# Minibinder substitutions at a helical site on Mini-ribonuclease 3

An arginine stood at one edge of the site on Mini-ribonuclease 3 from a Clostridia bacterium, beside a helical surface of nonpolar side chains bordered by glutamates. A 79-residue minibinder was varied against this site. All structures were modeled, and every effect on binding is a prediction drawn from them, not a measurement.

Target sequence: MENKEINSLSPLVWAYLGDAVFELMVRAHLVRQGWQKLEDLHRQTTALVNAGAQADLLQSLHGFLSVDEEDLVRRGRNMKSQVPKNISMGEYRLSTGFEALLGYLYLSGKQERLAEIFAYLLEVRGHEK

Starting binder sequence: MSELERRFWALLRRYFRLSRELDVNDPEQMRRIRAVARELEAVLEEMERSGDPRYSTLADVAFFAFALRAIDVWLKRNR

Folding the sequences together gives this model.
């Protein structure tokens, strides 16, 4: 898609795609970890793709994102939406900003940048227990 | 950045360039992108043999890239 077309979409549409992009990253990671039972893979996936986990990952990207990428995050965070029960407004908006970033990068064909972000997140996670 | 890591990212950039305009019905284009994938795997094998600390991270990244490409191929074939 051309940048004009992508920019005409709601940031919530970017986040819609970003949800799938991030799930692919997580599932690729988990399959490589050698989980043998499908139920374990599903449980671990859910633990990593939830709004709180995504909000934490977005915070770890501080200083790694470009100014333009931070703007994409902010535009996703600023969208009005109903917050699901048992999720803080702040976490939900952060998770929407994170997904909007990934979705925009996917739509604009920035697959190398997506790979760089994935590598960075894996390194940060590897330094935490 | 290590020399192996620089080579990995250069090959991955080429992989994504070929992927963007790929005609899945063109055997020559499919052969070219598969050749780049084989080069990526060879770099990863060298990283593993040498004990390069980046191996696990870059292997995860490559697996993600290959999965993303496989989905694109499937979607194009089911046109």
């Amino acid at each position: 898609m051309e940048n004009k077309e992508i920019n005409s979409l709601s940031p919530l549409v970017w986040a819609y795609l970003g949800d799938a992009v991030f799930e692919l990253m997580v599932r690729a990671h988990l399959v490589r970890q050698g989980w043998q039972k499908l139920e374990d893979l599903h449980r671990q996936t859910t633990a990593l793709v939830n709004a709180g986990a995504q909000a934490d990952l977005l915070q770890s990207l501080h200083g790694f994102l470009s100014v333009d990428e931070e703007d994409l995050v902010r535009r996703g965070r600023n969208m009005k939406s109903q917050v699901p029960k048992n999720i803080s407004m702040g976490e939900y908006r952060l998770s929407t900003g994170f997904e909007a970033l990934l979705g925009y990068l996917y739509l604009s064909g920035k697959q190398e940048r997506l790979a760089e972000i994935f590598a960075y997140l894996l390194e940060v996670r590897g330094h935490e227990k | 950045m290590s020399e192996l890591e620089r080579r990995f990212w250069a090959l991955l950039r080429r992989y994504f360039r070929l992927s963007r305009e790929l005609d899945v019905n063109d055997p020559e284009q499919m052969r070219r992108i598969r050749a780049v994938a084989r080069e990526l795997e060879a770099v990863l094998e060298e990283m593993e043999r040498s004990g390069d600390p980046r191996y696990s991270t870059l292997a995860d990244v490559a697996f993600f890239a290959f999965a993303l490409r496989a989905i694109d191929v499937w979607l194009k074939r089911n046109r």

The binder's third helix initially laid Val61, Phe64 and Leu68 against the nonpolar surface, while its Asp60 and Arg54 paired with target Arg32 and Glu123. From the first helix, Trp9, Arg13 and Phe16 met the target between Gln111 and Ala119. Each design was made from, and compared with, the best so far, called the template. Substitutions always refer to the binder.

## 1. Position 63

With Phe63 changed to Leu, the complex was predicted to form more readily. The third-helix phenylalanine had touched target Ala28, Val31 and Arg32, and leucine gave up only Val31. Binder Phe64 also reached target Leu114, although binder Asp60 lost its packing against Arg32. The smaller side chain may have let the helix settle more comfortably. This design became the template.

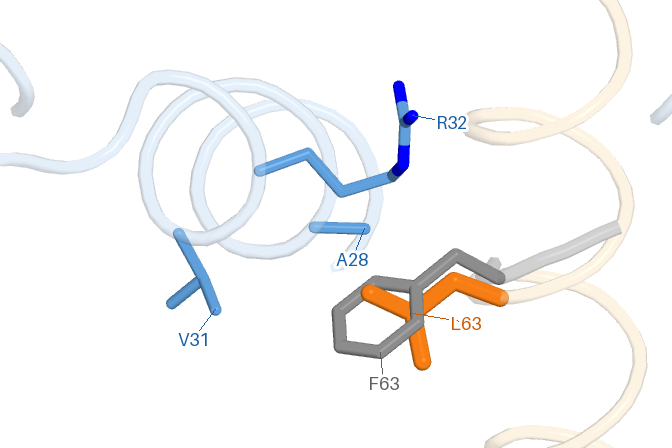
Phe63 to Leu beside target Ala28, Val31 and Arg32, with the old side chain gray, the new one orange and target residues blue. Throughout, dashed lines are the polar contacts of just the one model drawn; only those that persist from model to model count as bonds in the text.

## 2. Positions 54 and 59

Predicted binding under Arg54 to Lys and Ala59 to Gly was greatly impaired. Both lay in the third helix. Lysine did not keep the salt bridge to target Glu123, and glycine only grazed target Arg32, against which alanine had rested. The backbone hydrogen bond from binder Ser56 to Arg32 also disappeared. Either substitution could have been responsible, and neither was kept.

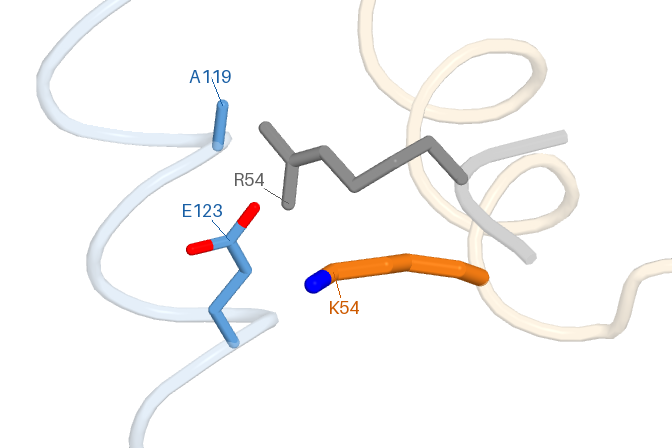
Arg54 to Lys near target Ala119 and Glu123.

## 3. Positions 54 and 56

When Arg54 to Lys and Ser56 to Glu were introduced, the modeled complex was much weaker. The original residues had engaged target Glu123 and Arg32, respectively. Glutamate might seem a natural partner for Arg32, but no reliable binding arrangement emerged, so the new contacts could not be assessed. The template stood.

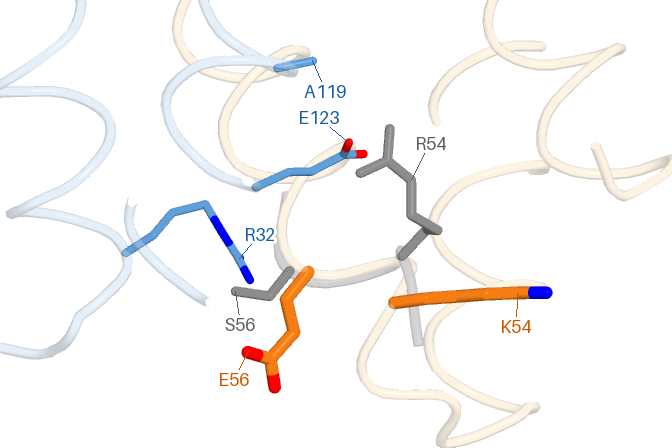
Ser56 to Glu and Arg54 to Lys with target Arg32, Ala119 and Glu123.

## 4. Position 59

With Ala59 to Gly alone, the binder's predicted hold loosened sharply. Removing the methyl group left little contact with target Arg32, and the Ser56 hydrogen bond and Arg54 salt bridge of the binder were lost too. Glycine favors helices less than alanine does and may have unsettled this stretch in the current template, which was retained.

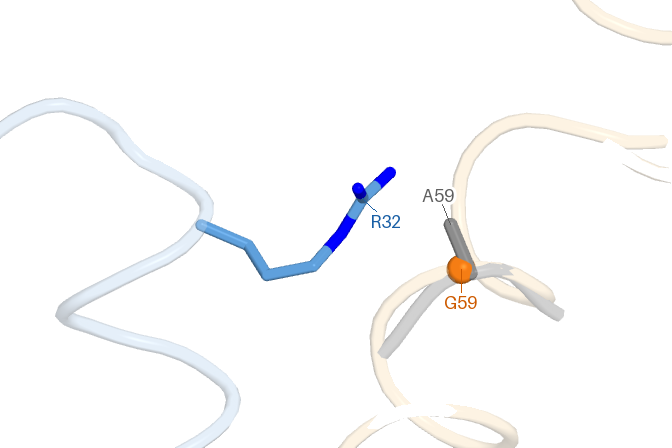
Ala59 to Gly beside target Arg32.

## 5. Position 24

After Val24 was changed to Pro, the complex was expected to form about as readily. Neither residue made a lasting contact with the target from this loop, which probably accommodated proline's restricted backbone. With no clear gain, valine stayed.

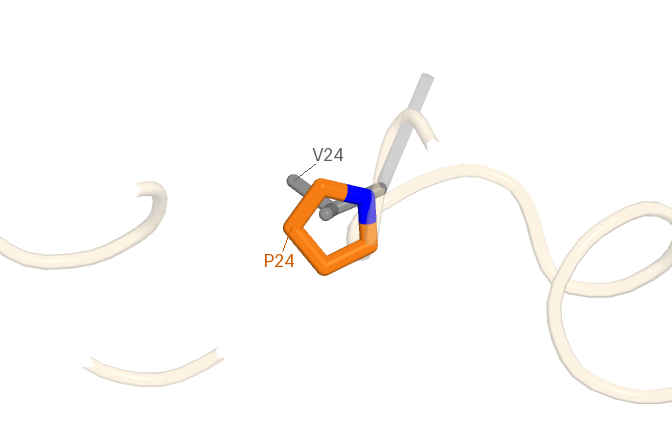
Val24 to Pro, with no target residue near enough to draw.

## 6. Position 71

Computed binding under Ile71 to Pro was severely impaired. Isoleucine had made no consistent target contact, but it lay within the third helix, and the variant could not be placed dependably on the target. Proline lacks the amide hydrogen needed for helical hydrogen bonding and probably distorted the main binding helix. It was discarded.

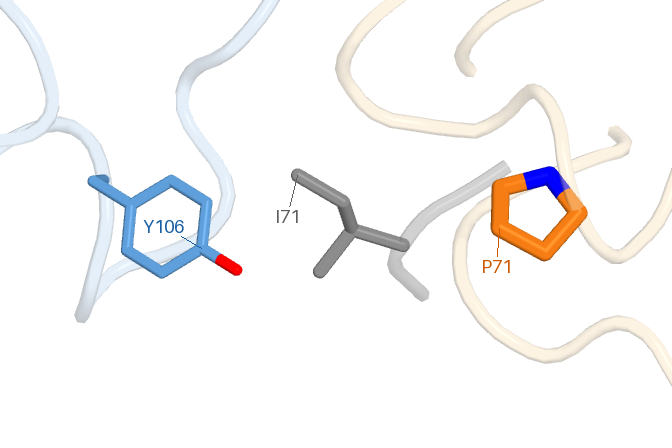
Ile71 to Pro near target Tyr106, with the variant laid onto the template's pose.

## 7. Positions 27 and 67

When Pro27 to Glu and Ala67 to Leu were introduced, the predicted complex was far weaker. Binder Pro27 lay in the second helix without a regular target partner, whereas Ala67 in the third sat against target Leu24. No trustworthy pose was obtained. Crowding by the larger leucine was plausible but was not tested separately, and both substitutions were dropped.

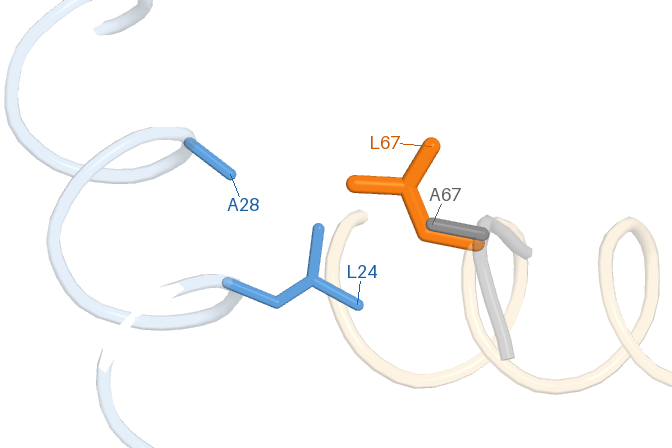
Ala67 to Leu beside target Leu24 and Ala28.

## 8. Positions 19 and 34

With Ser19 to Asn and Arg34 to Glu present, the binder's modeled hold tightened. In the first helix, asparagine brushed target Gln111, which serine had not steadily reached. Position 34 in the second helix had no persistent target contact before or after its charge reversal, and binder Arg13 lost its salt bridge to target Glu112. These contacts did not explain the gain, and neither substitution could be credited alone. Both entered the template.

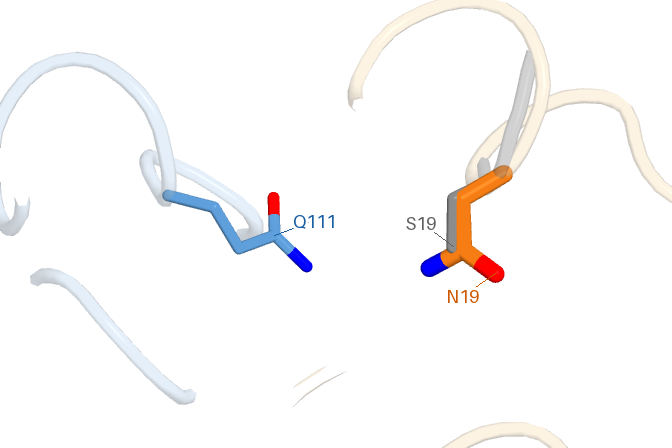
Ser19 to Asn near target Gln111.

## 9. Position 59

When the new template underwent Ala59 to Gly, its complex was predicted to form much less readily. Contact between position 59 and target Arg32 again dwindled, and binder Ser56 and Arg54 lost their polar interactions. A new hydrogen bond from binder Asn19 to target Gln111 apparently did not compensate. Alanine remained.

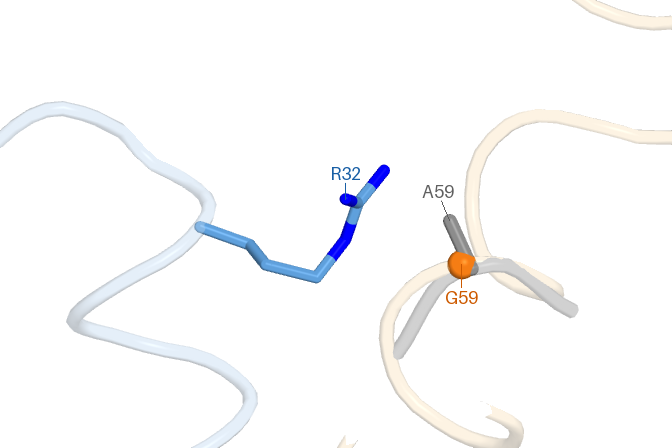
Ala59 to Gly next to target Arg32.

## 10. Positions 27 and 59

Expected binding under Pro27 to Glu and Ala59 to Gly was heavily impaired. Glutamate, like proline, stayed clear of the target, while glycine brought the same losses around target Arg32 and Glu123. Binder Arg13 regained its salt bridge to target Glu112, but the result resembled that of glycine alone, and the pair was rejected.

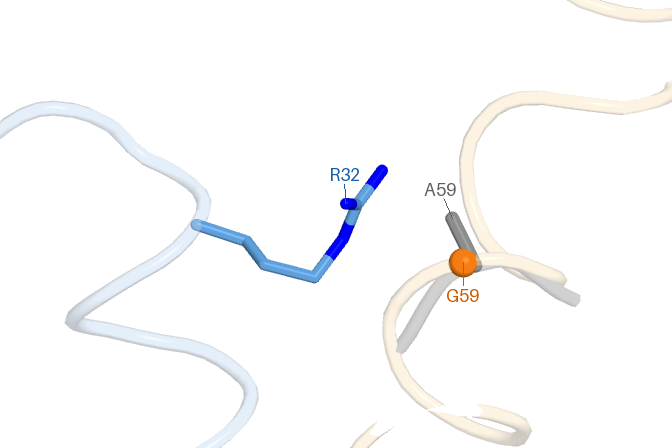
Ala59 to Gly and the neighboring target Arg32.

## 11. Position 54

When Arg54 to Lys was introduced alone, the computed complex was much weaker. Arginine had both leaned against target Glu123 and formed a salt bridge with it, whereas lysine scarcely reached it. Positive charge alone thus seemed insufficient, perhaps because arginine's longer reach and broad guanidinium group suited the carboxylate better. Arginine was retained.

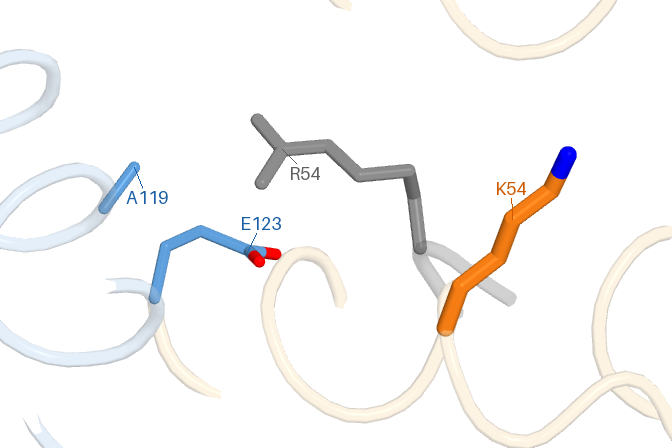
Arg54 to Lys beside target Glu123 and Ala119.

## 12. Positions 56 and 59

With Ser56 to Glu and Ala59 to Gly present, the predicted hold loosened greatly. Both new residues made only marginal contact with target Arg32, so glutamate supplied no salt bridge to replace the backbone hydrogen bond. Binder Arg54 also disengaged from target Glu123. Since glycine alone had been costly, glutamate's share remained unclear. Neither was adopted.

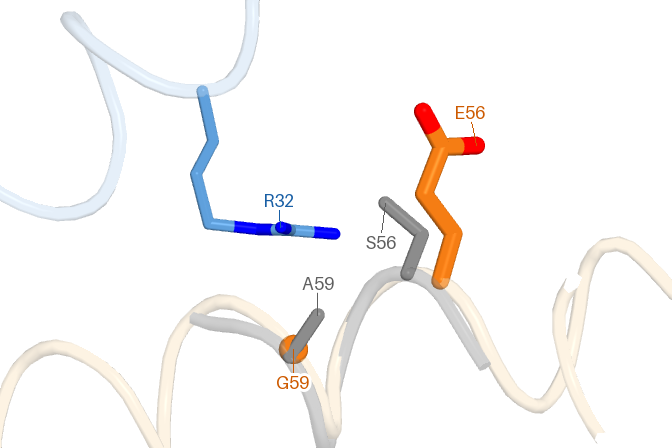
Ser56 to Glu and Ala59 to Gly around target Arg32.

## 13. Position 63

With Leu63 returned to Phe, the complex was predicted to form less readily. The ring recovered target Val31, but binder Ala59, Val61 and Phe64 lost contact with target Arg32, Phe118 and Val21, respectively. As in design 1, the bulkier residue appeared to compromise its neighbors' fit. Leucine stayed.

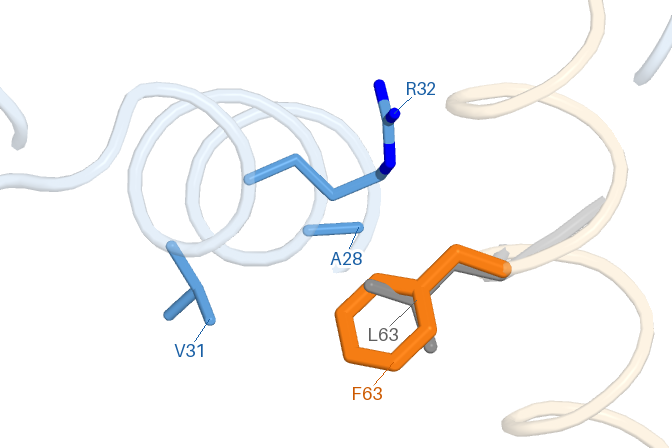
Leu63 to Phe beside target Ala28, Val31 and Arg32.

## 14. Positions 59 and 69

Modeled binding under Ala59 to Gly and Arg69 to Val was roughly preserved. Glycine again nearly lost target Arg32, and the polar contacts of binder Arg54 and Ser56 disappeared. Comparison with design 9 suggested that valine offset the glycine penalty. The contacts did not show how, since position 69 in the third helix had no stable target partner as either residue. The template was unchanged.

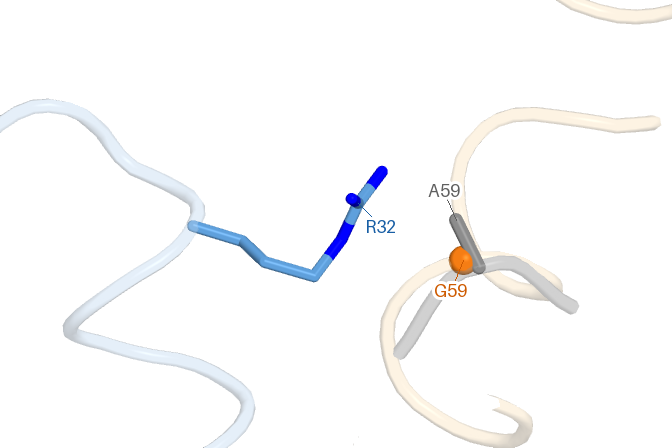
Ala59 to Gly near target Arg32.

## 15. Position 60

When Asp60 to Asn was introduced, the predicted complex was far weaker. Aspartate had formed a salt bridge with target Arg32 and a hydrogen bond with target His29. The similarly sized but neutral asparagine made neither, although it still touched target Phe118 and Leu122. This pointed to a need for the carboxylate, and aspartate was kept.

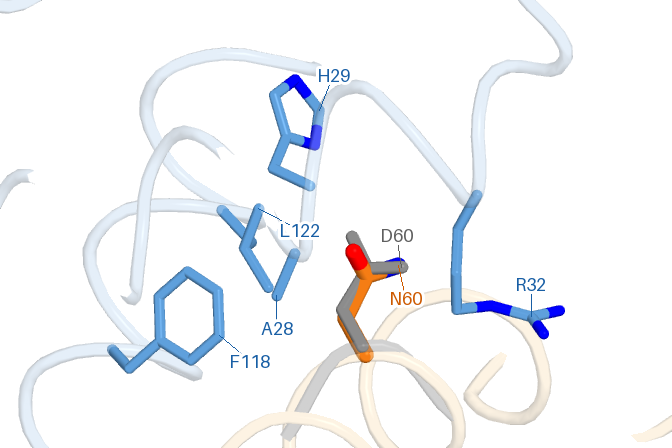
Asp60 to Asn among target Ala28, His29, Arg32, Phe118 and Leu122.

## 16. Positions 64 and 72

With Phe64 to Lys and Asp72 to Glu present, the expected hold loosened drastically. In the third helix, phenylalanine had nestled among target Val21, Leu24, Met25, Leu114 and Phe118, while aspartate had hydrogen-bonded to target Tyr106 and Gln111. The variant found no convincing pose. Burying a charge in that nonpolar pocket was a likely cost, though lengthening the acid may also have mattered. Both were rejected.

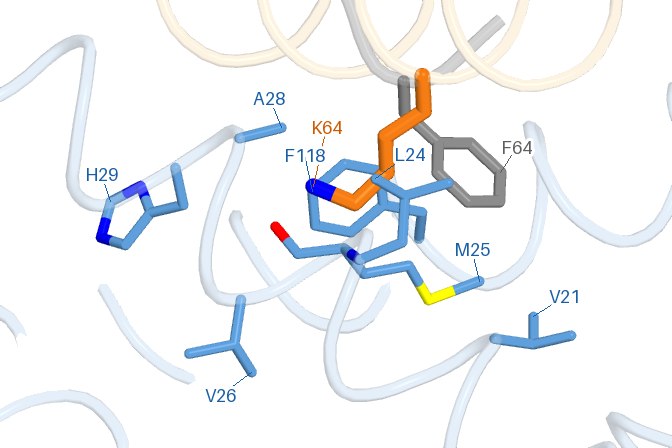
Phe64 to Lys near target Val21, Leu24, Met25 and Phe118, with the variant laid onto the template's pose.

## 17. Position 68

After Leu68 was changed to Met, the complex was predicted to form about as readily. Methionine kept contact with target Tyr106 and exchanged target Leu24 for Gln111. This third-helix position apparently accepted either nonpolar side chain, and leucine remained in the template.

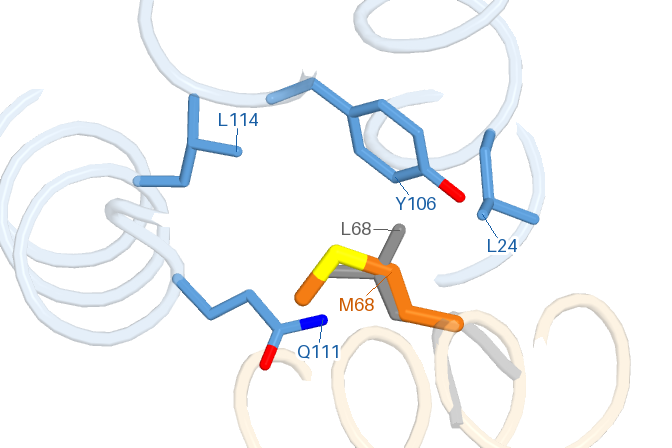
Leu68 to Met among target Leu24, Tyr106, Gln111 and Leu114.

## 18. Position 12

Computed binding under Leu12 to Gly was strongly impaired. Leucine had only skimmed target Ala115, yet without it the binder had no well-defined placement. Glycine may have destabilized the first helix or removed packing within the binder itself. It was not carried forward.

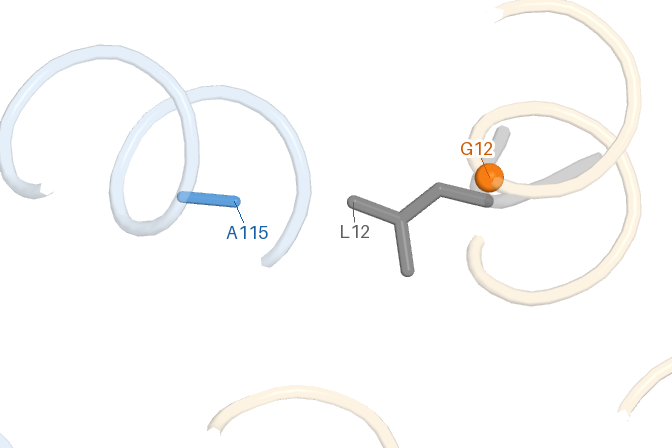
Leu12 to Gly near target Ala115, with the variant laid onto the template's pose.

## 19. Positions 13 and 72

When Arg13 to Thr and Asp72 to Leu were introduced, the modeled complex was much weaker. Arginine had lain against target Glu112, and aspartate had bonded to target Tyr106 and Gln111. Threonine is shorter and a leucine side chain cannot form hydrogen bonds, but with no credible pose and no single substitutions, the cause remained unresolved. The template stood.

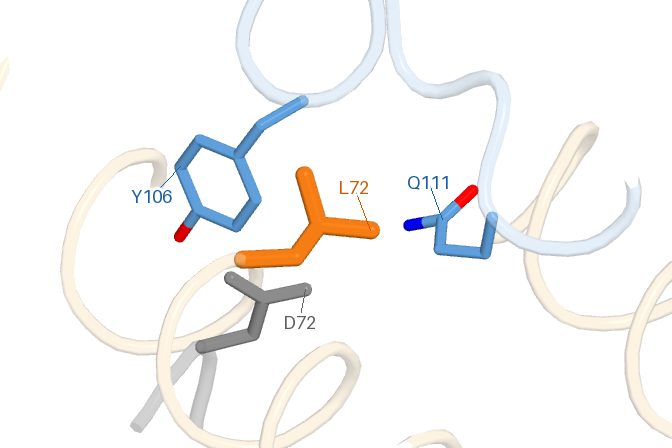
Asp72 to Leu beside target Tyr106 and Gln111.

## What the predictions favored

The best overall was design 8, which carried Phe63 to Leu, Ser19 to Asn and Arg34 to Glu. It was predicted to bind far better than the starting binder, with a confidently modeled interface.

Final binder sequence: MSELERRFWALLRRYFRLNRELDVNDPEQMRRIEAVARELEAVLEEMERSGDPRYSTLADVALFAFALRAIDVWLKRNR

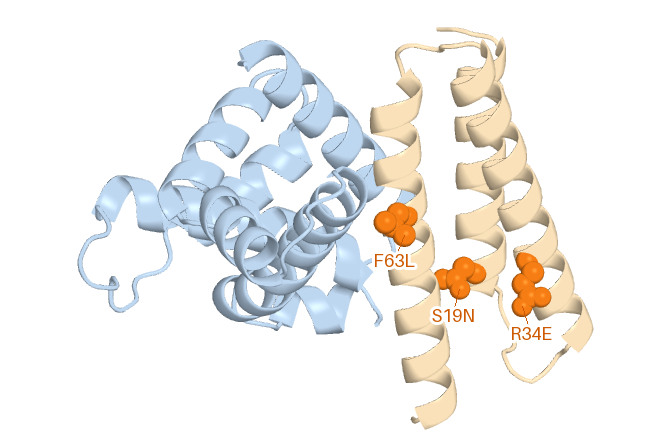
The final complex, with the target pale blue, the binder pale orange and side chains differing from the start as orange spheres.

The predictions favored a binder whose intact third helix combined a nonpolar center with specific polar partners. Its Phe64 filled the target's hydrophobic pocket, flanked by Val61 and Ala67, with leucine preferred to phenylalanine at 63 and either leucine or methionine accepted at 68. The clearest charge preferences were aspartate at 60, facing target His29 and Arg32, and arginine at 54, facing target Glu123. Binder Asp72 bonded to target Tyr106 and Gln111, and Trp9, Arg13 and Phe16 supplied first-helix contacts, although none of these was varied alone.

The models argued against even the conservative Asn60 and Lys54, against proline at 71 and glycine at 12, and against glycine at 59 unless Val69 accompanied it. On the weaker evidence of paired substitutions, they also discouraged charge at 64, added bulk at 67 and replacement of Asp72.